# Side-chain swaps in a minibinder against a Bacteroides protein

The binder covers a helical surface of an SH3 beta-barrel fold-containing protein from Bacteroides, where nonpolar side chains lie among polar and basic ones.

Target sequence: MKKNFRHDVMSLAHRIFSLAQMSWSIALKKAWLIVKLITKMHKGVASFQYQKTDGSIRSAQGTLLKSITDLLVNGNGKSNDKTVAYFDIEKQAFRCFKIENILTIA

Starting binder, 72 residues: DEFDFFLDVLDVLDDEEGEEYQQYNRDYLMADRRGDDRLSDYYWEKIMRLMKRAAKRYEKEEKKKKKKKKKQ

Backbone model:
Amino acid sequence: MKKNFRHDVMSLAHRIFSLAQMSWSIALKKAWLIVKLITKMHKGVASFQYQKTDGSIRSAQGTLLKSITDLLVNGNGKSNDKTVAYFDIEKQAFRCFKIENILTIA
Amino acid sequence: DEFDFFLDVLDVLDDEEGEEYQQYNRDYLMADRRGDDRLSDYYWEKIMRLMKRAAKRYEKEEKKKKKKKKKQ
Repeated sequence: MKKNFRHDVMSLAHRIFSLAQMSWSIALKKAWLIVKLITKMHKGVASFQYQKTDGSIRSAQGTLLKSITDLLVNGNGKSNDKTVAYFDIEKQAFRCFKIENILTIA
Repeated sequence: DEFDFFLDVLDVLDDEEGEEYQQYNRDYLMADRRGDDRLSDYYWEKIMRLMKRAAKRYEKEEKKKKKKKKKQ
């Protein structure tokens, strides 16, 4: 396993664990899903589900392809330590979700 | 994938294995944060050896369960 991948997953798991009450095993699984999802989105369109802040579940198709992200010069669509940003294919806009709210990827 | 293996085994650790994992994990994260690659790789190797040991224990226990069911 590459050191950067290992670092990213373990660091993100610690962050999820500190932000939300869940077991370390669950936090690790969510961290792994996030890193895998971001990797897929840089290569193309990924399908995934997450829980929105209102408790409902969003089934999304999203991408972070550089050709699309380069079209946004004002900084929209940037992720931070607590969220993942993605370009939503259906909504035709950047959206984000909290890292602890990831559920599945396809 | 090596990480999928790690995650699967983490779910089946017994209490003693879990305590040992937490000790190595704390040391790994501290070393990694400081950029001490030699030390972080050392503790990662400790974690992965622990996971391999736990997987062997779990597989042995599952084989015993299958033998008991076949004898019934």

All structures and outcomes here come from computer prediction, not from experiment. Each variant makes swaps in the template, the best binder so far, and is compared with it. Swaps are discarded unless the variant becomes the template.

## 1. Leu7Ile/Asp41Gln

Binder Leu7 (helix 1) and Asp41 (helix 3) have no known contacts, because the starting design cannot be placed reliably. Is it true that Leu7Ile/Asp41Gln binds about equally?

No, it is predicted to bind far better and becomes the template. Ile7 packs against target Leu28 and Lys29 and makes a backbone hydrogen bond with Ser25. Gln41 hydrogen-bonds to target Arg6. Either swap could be responsible.

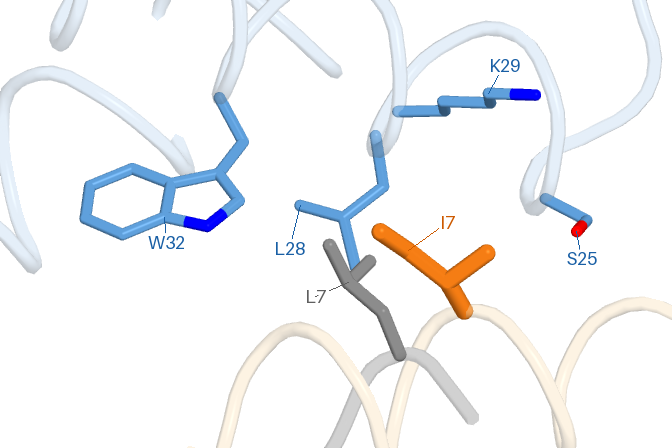
Leu7Ile beside target Ser25, Leu28, Lys29 and Trp32, with the old side chain gray, the new orange and the target blue. The close-ups each come from a single predicted structure, whose polar contacts are dashed; the text goes by what most predictions agree on, which may be fewer bonds.

## 2. Asp11Ser/Trp44Asp

Binder Asp11 (helix 1) grazes target Ser25, while Trp44 (helix 3) rests on target Arg6 and Met10. Is Asp11Ser/Trp44Asp a stronger binder?

No, it is predicted to be far weaker, with no reliable placement. Trading a broad ring for a small charge probably uncovers target Met10, though Asp11Ser may contribute.

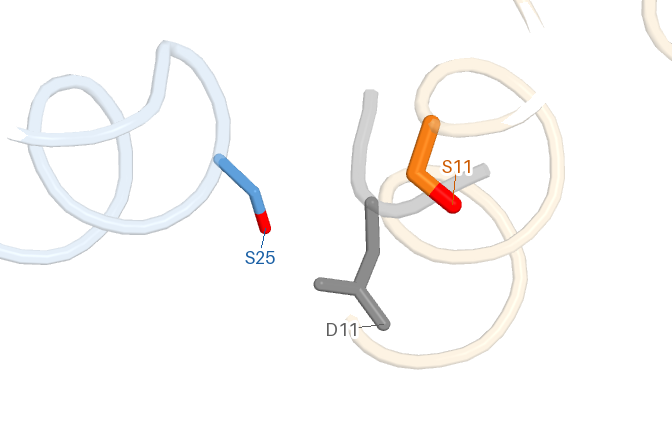
Asp11Ser overlaid on the template's pose, near target Ser25.

## 3. Tyr21His

Binder Tyr21 (helix 2) lies against target Met10 and Trp24. Does Tyr21His impair binding?

Yes, predicted binding is impaired. His21 packs on and hydrogen-bonds to target Trp24 but misses Met10. Binder Phe6 and Ile7 also leave target Leu28. New contacts, including a salt bridge from binder Asp11 to target Lys29, apparently cannot compensate.

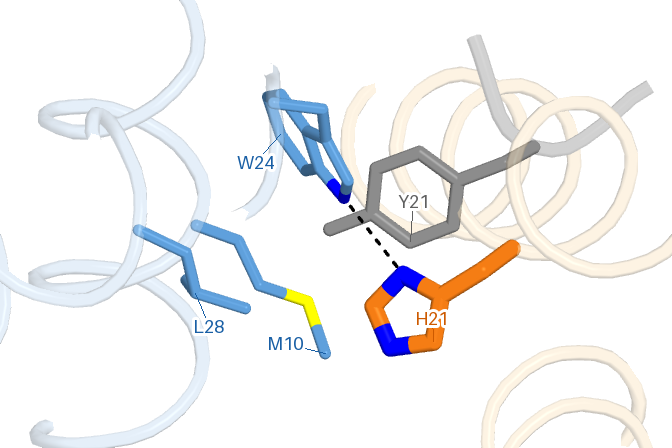
Tyr21His with target Met10, Trp24 and Leu28.

## 4. Ile7Ser/Asp32Leu

Binder Ile7 meets target Ser25, Leu28 and Lys29, and Asp32 (helix 2) touches and hydrogen-bonds to target His7. Should Ile7Ser/Asp32Leu count as a gain-of-binding variant?

No, it suffers a large predicted loss and finds no dependable pose. Serine offers little nonpolar surface and leucine's side chain cannot hydrogen-bond, so either swap could be costly.

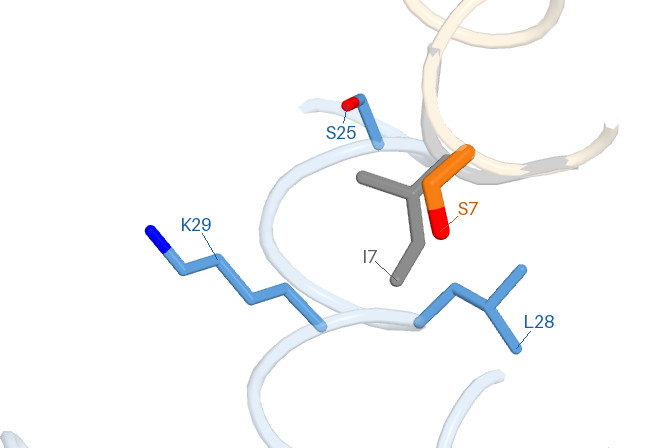
Ile7Ser overlaid on the template's pose, with target Ser25, Leu28 and Lys29.

## 5. Leu10Ile

Binder Leu10 (helix 1) nestles against target Trp24, Ser25 and Leu28. How does Leu10Ile affect the favourability of binding?

It goes down in the prediction. Ile10 keeps target Trp24 and Ser25 but loses Leu28, although binder Phe3 and Phe6 gain contacts. Branching nearer the backbone probably fits this spot less well.

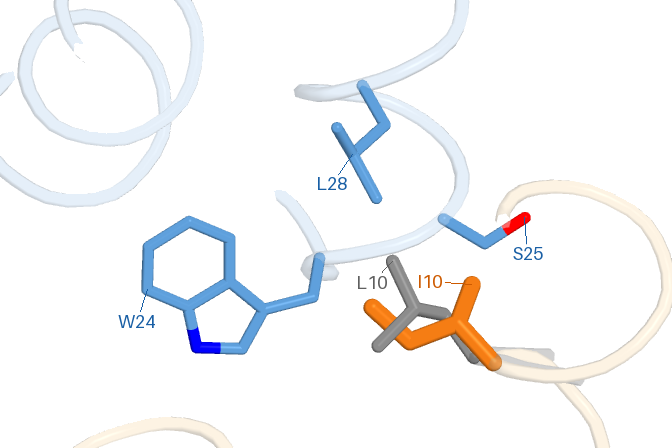
Leu10Ile with target Trp24, Ser25 and Leu28.

## 6. Ile7Tyr/Asp37Glu

Binder Ile7 packs against target Leu28 and Lys29, whereas Asp37 (helix 3) has no lasting contact. Were the binder to carry Ile7Tyr/Asp37Glu, how would it fare?

Far worse than the template, by prediction, and without a trustworthy pose. The bulky tyrosine is the likelier cause because it sits in the interface, but the swaps are not separated here.

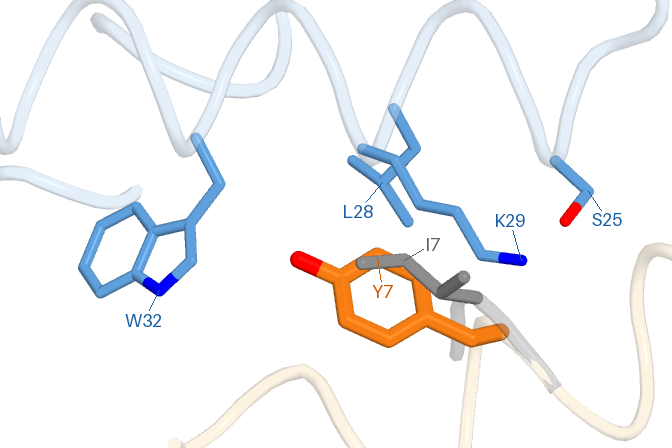
Ile7Tyr with target Ser25, Leu28, Lys29 and Trp32.

## 7. Tyr28Ile

Binder Tyr28 (helix 2) covers target Arg6 and Met10. True or false: Tyr28Ile and the template bind about equally?

False; predicted binding is far worse, and the pose becomes uncertain. Being nonpolar is apparently not enough here. A flat ring can lie along arginine and methionine side chains in a way isoleucine probably cannot.

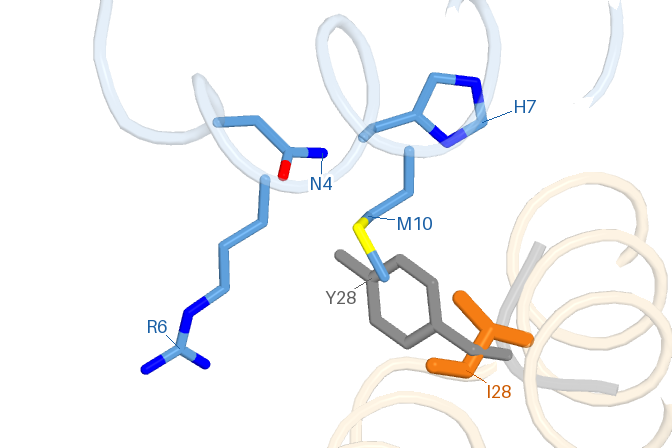
Tyr28Ile overlaid on the template's pose, with target Asn4, Arg6, His7 and Met10.

## 8. Asp8Gln

Binder Asp8 (helix 1) makes no consistent contact with the target. Is the Asp8Gln variant a stronger binder?

No, it is predicted to be weaker. Gln8 makes no consistent contact either, so the contacts do not explain the loss.

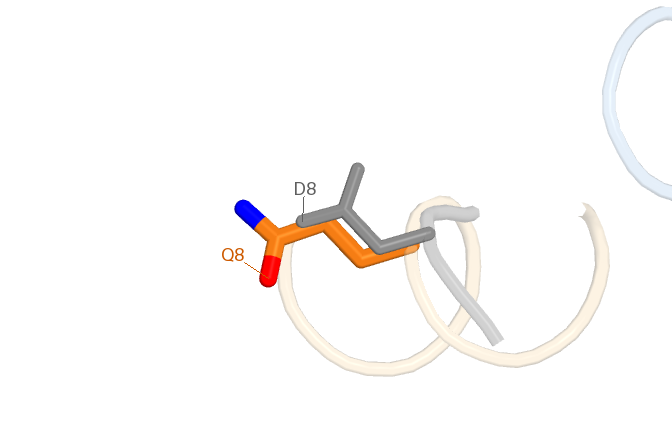
Asp8Gln, with no target residue close enough to draw.

## 9. Tyr28His/Trp44Glu

Binder Tyr28 and Trp44 both press on target Arg6 and Met10. Does Tyr28His/Trp44Glu impair binding?

Yes, severely in the prediction, which yields no reliable pose. Glutamate could in principle pair with arginine, but both swaps shrink the nonpolar cover over target Met10. Their separate costs are unknown.

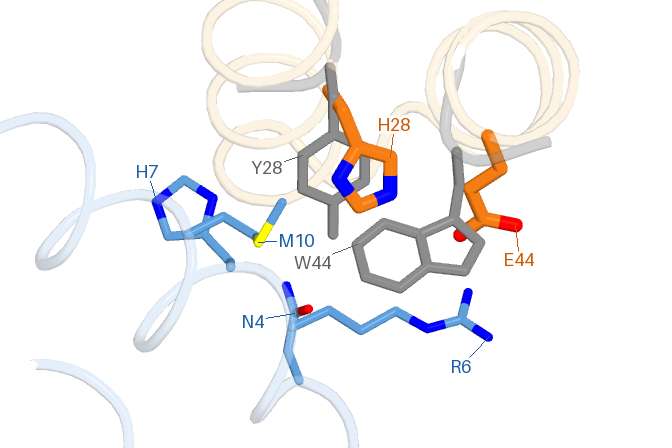
Tyr28His/Trp44Glu overlaid on the template's pose, with target Asn4, Arg6, His7 and Met10.

## 10. Ile7Leu/Asp11Asn

Binder Ile7 sits against target Ser25, Leu28 and Lys29, and Asp11 just brushes Ser25. Is Ile7Leu/Asp11Asn a gain-of-binding variant?

No, predicted binding falls sharply and the placement is unreliable. The starting design also had Leu7 and no clear pose, suggesting that isoleucine's shape matters, but losing Asp11's charge could matter too.

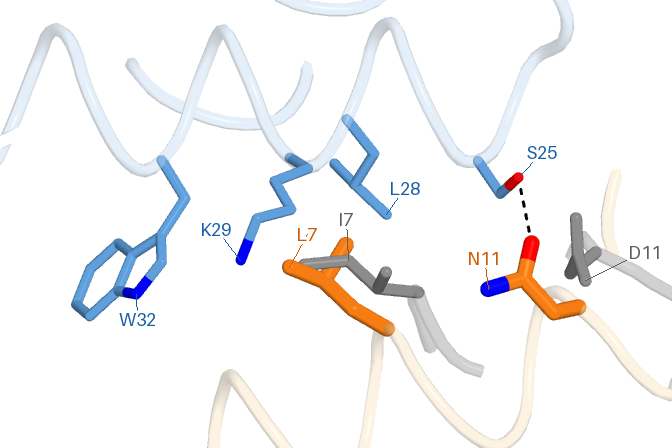
Ile7Leu/Asp11Asn with target Ser25, Leu28, Lys29 and Trp32.

## 11. Phe6Met/Ile7Tyr

In helix 1, binder Phe6 touches target Leu28, and Ile7 touches Ser25, Leu28 and Lys29. What does Phe6Met/Ile7Tyr do to the favourability of binding?

It is predicted to go down. Met6 reaches target Met10 as well as Leu28, and Tyr7 keeps all of isoleucine's partners. Tyrosine can evidently be accommodated, and the contacts give no clear cause for the decline.

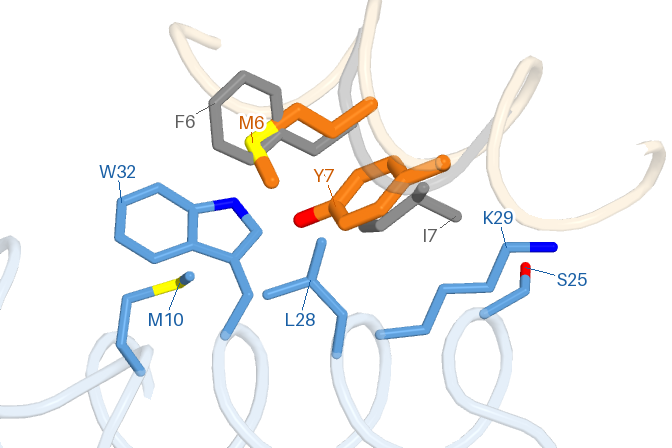
Phe6Met/Ile7Tyr with target Met10, Ser25, Leu28, Lys29 and Trp32.

## 12. Phe3Met

Binder Phe3 (helix 1) leans on target Val9 and Trp32. How would a binder carrying Phe3Met fare against the template?

It is expected to do far worse. Met3 keeps target Trp32 but trades Val9 for Met1 and Leu28. A rigid ring probably fills the space between valine and tryptophan better than a flexible chain.

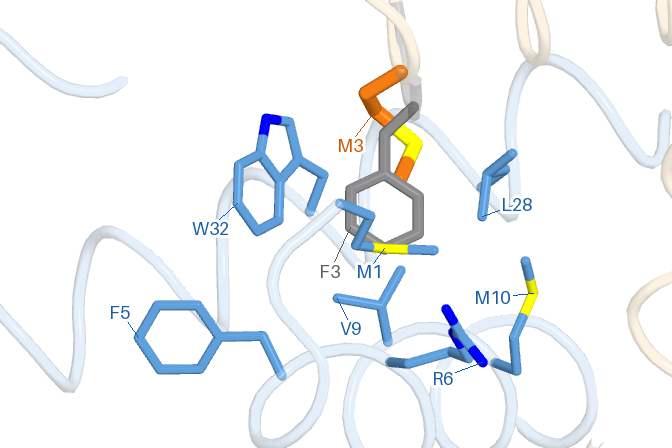
Phe3Met with target Met1, Phe5, Arg6, Val9, Met10, Leu28 and Trp32.

## 13. Phe6Met

Binder Phe6 rests against target Leu28. Is it true that Phe6Met alone binds about as well as the template?

No, it is predicted to bind better and becomes the template. Met6 still touches target Leu28, and its flexibility may let its neighbours settle. Binder Phe3 gains target Phe5, binder Asp4 hydrogen-bonds to target Trp32, and binder Asn25 meets target Trp24, while binder Tyr21 and Leu29 shed contacts. This points to Ile7Tyr as the liability in variant 11.

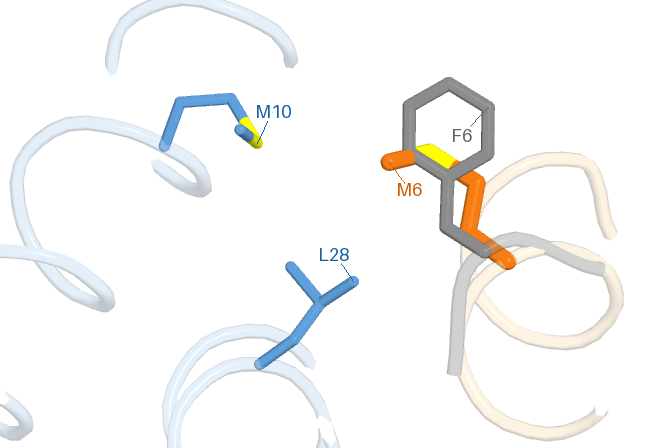
Phe6Met with target Met10 and Leu28.

## 14. Tyr21His

In the Met6 template, binder Tyr21 packs only against target Trp24. Does Tyr21His make a stronger binder here?

No, it is again predicted to be weaker. His21 packs on and hydrogen-bonds to target Trp24, but binder Ile7, Leu10 and Tyr28 each lose a contact, despite gains at Glu2 and Phe3. In both backgrounds, the smaller ring seems to unsettle packing elsewhere.

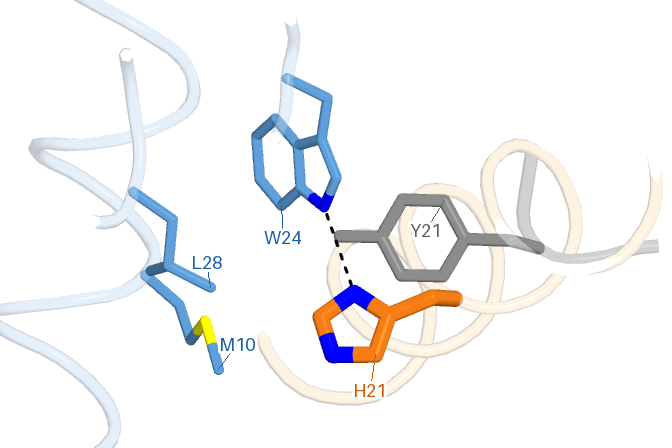
Tyr21His with target Met10, Trp24 and Leu28.

## 15. Asp4Ala/Ile7Ala

In helix 1, binder Asp4 hydrogen-bonds to target Trp32, and Ile7 meets target Ser25, Leu28 and Lys29. Does Asp4Ala/Ile7Ala impair binding?

Yes, the predicted loss is large. Ala4 has no stable contact. Ala7 keeps target Lys29 and the backbone bond with Ser25 but falls short of Leu28. Either loss could matter, and a new hydrogen bond from binder Gln22 to target Trp24 does not offset them.

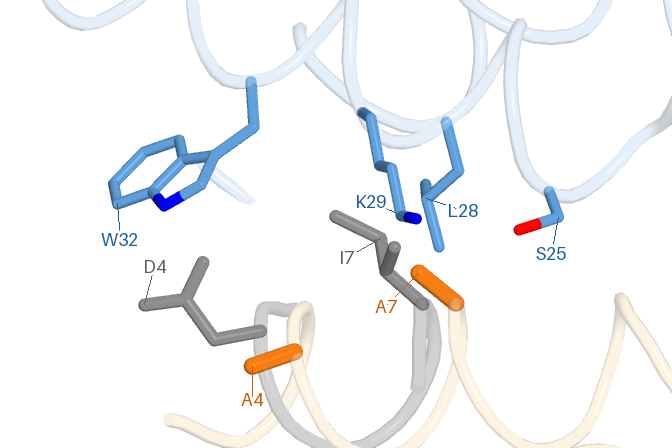
Asp4Ala/Ile7Ala with target Ser25, Leu28, Lys29 and Trp32.

## 16. Asp37Glu

Binder Asp37 has no persistent partner on the target. Should Asp37Glu be considered a gain-of-binding swap?

No, it is predicted to be neutral, and the template stays. Glu37 keeps the charge and remains clear of the target, which strengthens the case against Ile7Tyr in variant 6.

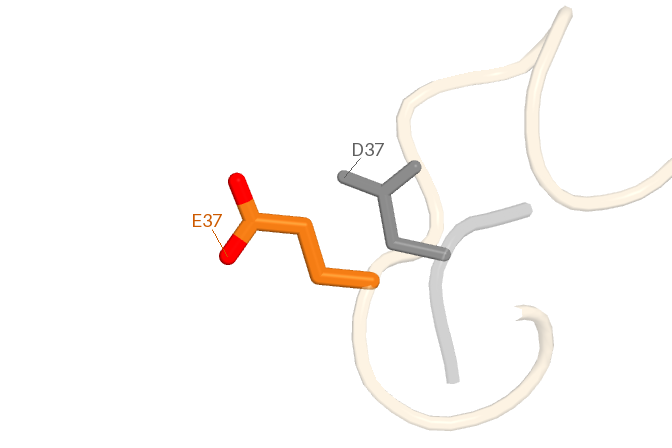
Asp37Glu, with no target residue near enough to show.

## 17. Leu10Ser/Tyr28Asp

Binder Leu10 packs against target Trp24, Ser25 and Leu28, and binder Tyr28 against target Arg6 and Met10. How is the favourability of binding affected by Leu10Ser/Tyr28Asp?

It drops steeply in the prediction, leaving no dependable pose. Small polar side chains probably strip packing from both patches, though the blame cannot be divided.

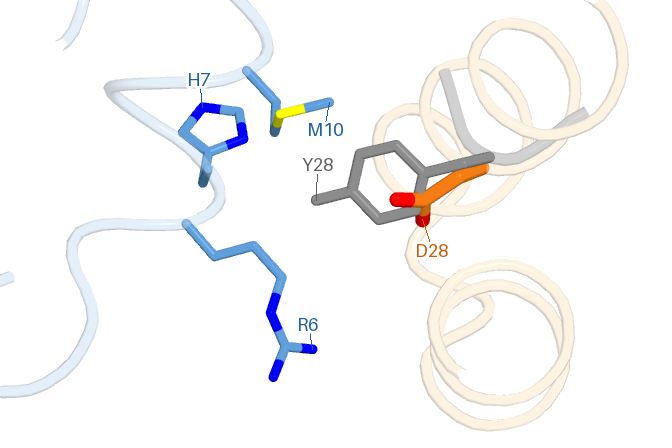
Tyr28Asp overlaid on the template's pose, with target Arg6, His7 and Met10.

## 18. Gly18Val

Binder Gly18 (helix 2) has no regular contact with the target. Were the binder to carry Gly18Val, how would it fare?

It is expected to do better, and it becomes the template. Val18 only skims target Trp24. Binder Glu2 gains a salt bridge to target Arg6, binder Phe3 also reaches that arginine, and binder Gln22 hydrogen-bonds to target Trp24. Binder Asp4 and Asn25 lose their contacts with the two tryptophans. The benefit may be indirect, since replacing glycine can stiffen a helix.

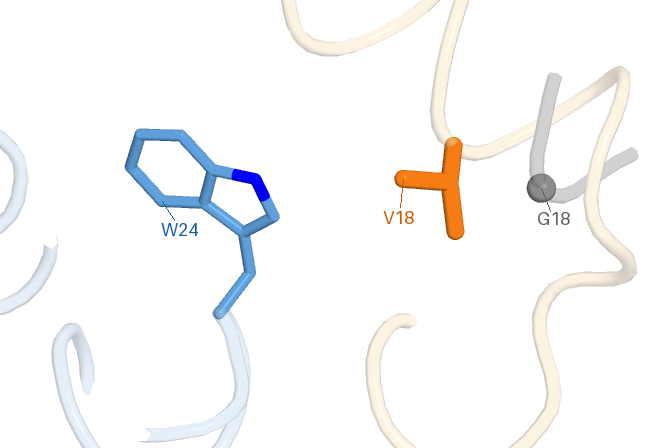
Gly18Val near target Trp24.

## 19. Gln41Asp

Binder Gln41 hydrogen-bonds to target Arg6. True or false: Gln41Asp and the template bind about equally?

True, according to the prediction, and Gln41 is retained. The shorter Asp41 scarcely reaches target Arg6, so the hydrogen bond seems dispensable. This suggests that Leu7Ile drove the gain in variant 1, although the background has since changed.

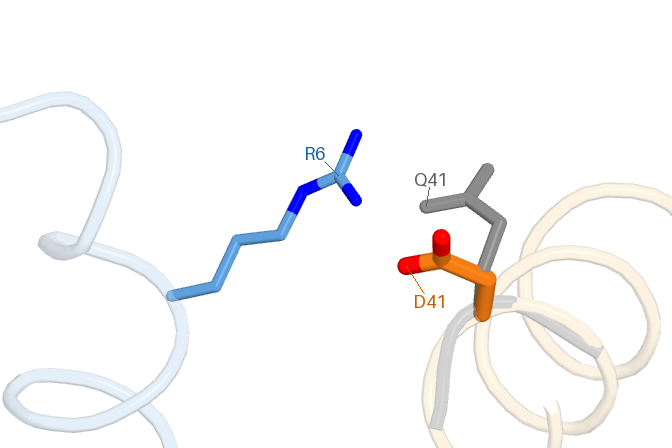
Gln41Asp near target Arg6.

## What the target wants from a binder

The best design is variant 18, carrying Phe6Met/Leu7Ile/Gly18Val/Asp41Gln. It has a confident modelled interface and is predicted to bind far better than the start.

Final sequence: DEFDFMIDVLDVLDDEEVEEYQQYNRDYLMADRRGDDRLSQYYWEKIMRLMKRAAKRYEKEEKKKKKKKKKQ

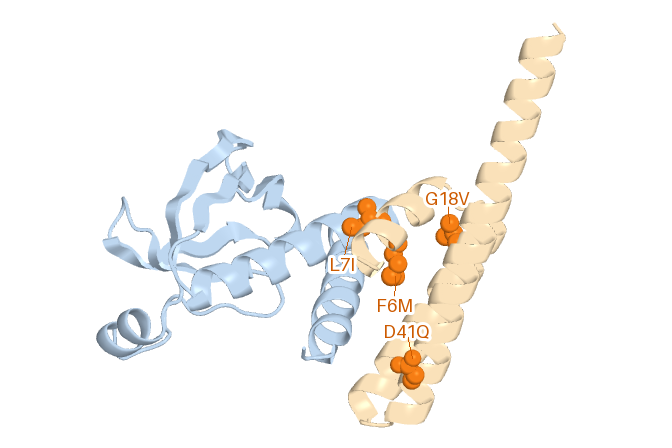
The whole final complex, with the target pale blue, the binder pale orange and side chains that differ from the start as orange spheres.

The predictions favor closely fitted nonpolar side chains on binder helix 1. Phe3 meets target Phe5, Arg6, Val9 and Trp32, while Met6, Ile7 and Leu10 gather around target Leu28. Shape appears to matter: position 3 prefers phenylalanine to methionine, position 6 the reverse, and position 10 prefers leucine to isoleucine. Every replacement of Ile7 fared worse, though each came with a second swap.

On the other helices, the predictions favor large aromatic rings, with binder Tyr21 against target Trp24 and binder Tyr28 and Trp44 over target Met10. Trp44 was never changed alone. Valine is preferred to glycine at binder position 18.

Binder Glu2, Gln22 and Asp32 add polar links to target Arg6, Trp24 and His7 respectively, and binder Leu29 packs on target Met10, Ser11 and His14, but none was tested singly. Binder positions 37 and 41 tolerate the swaps tried, while position 8 favors aspartate over glutamine despite making no lasting contact.

The predictions argue against putting small or charged residues at the packing positions, and against giving up a well-fitted ring for an extra hydrogen bond.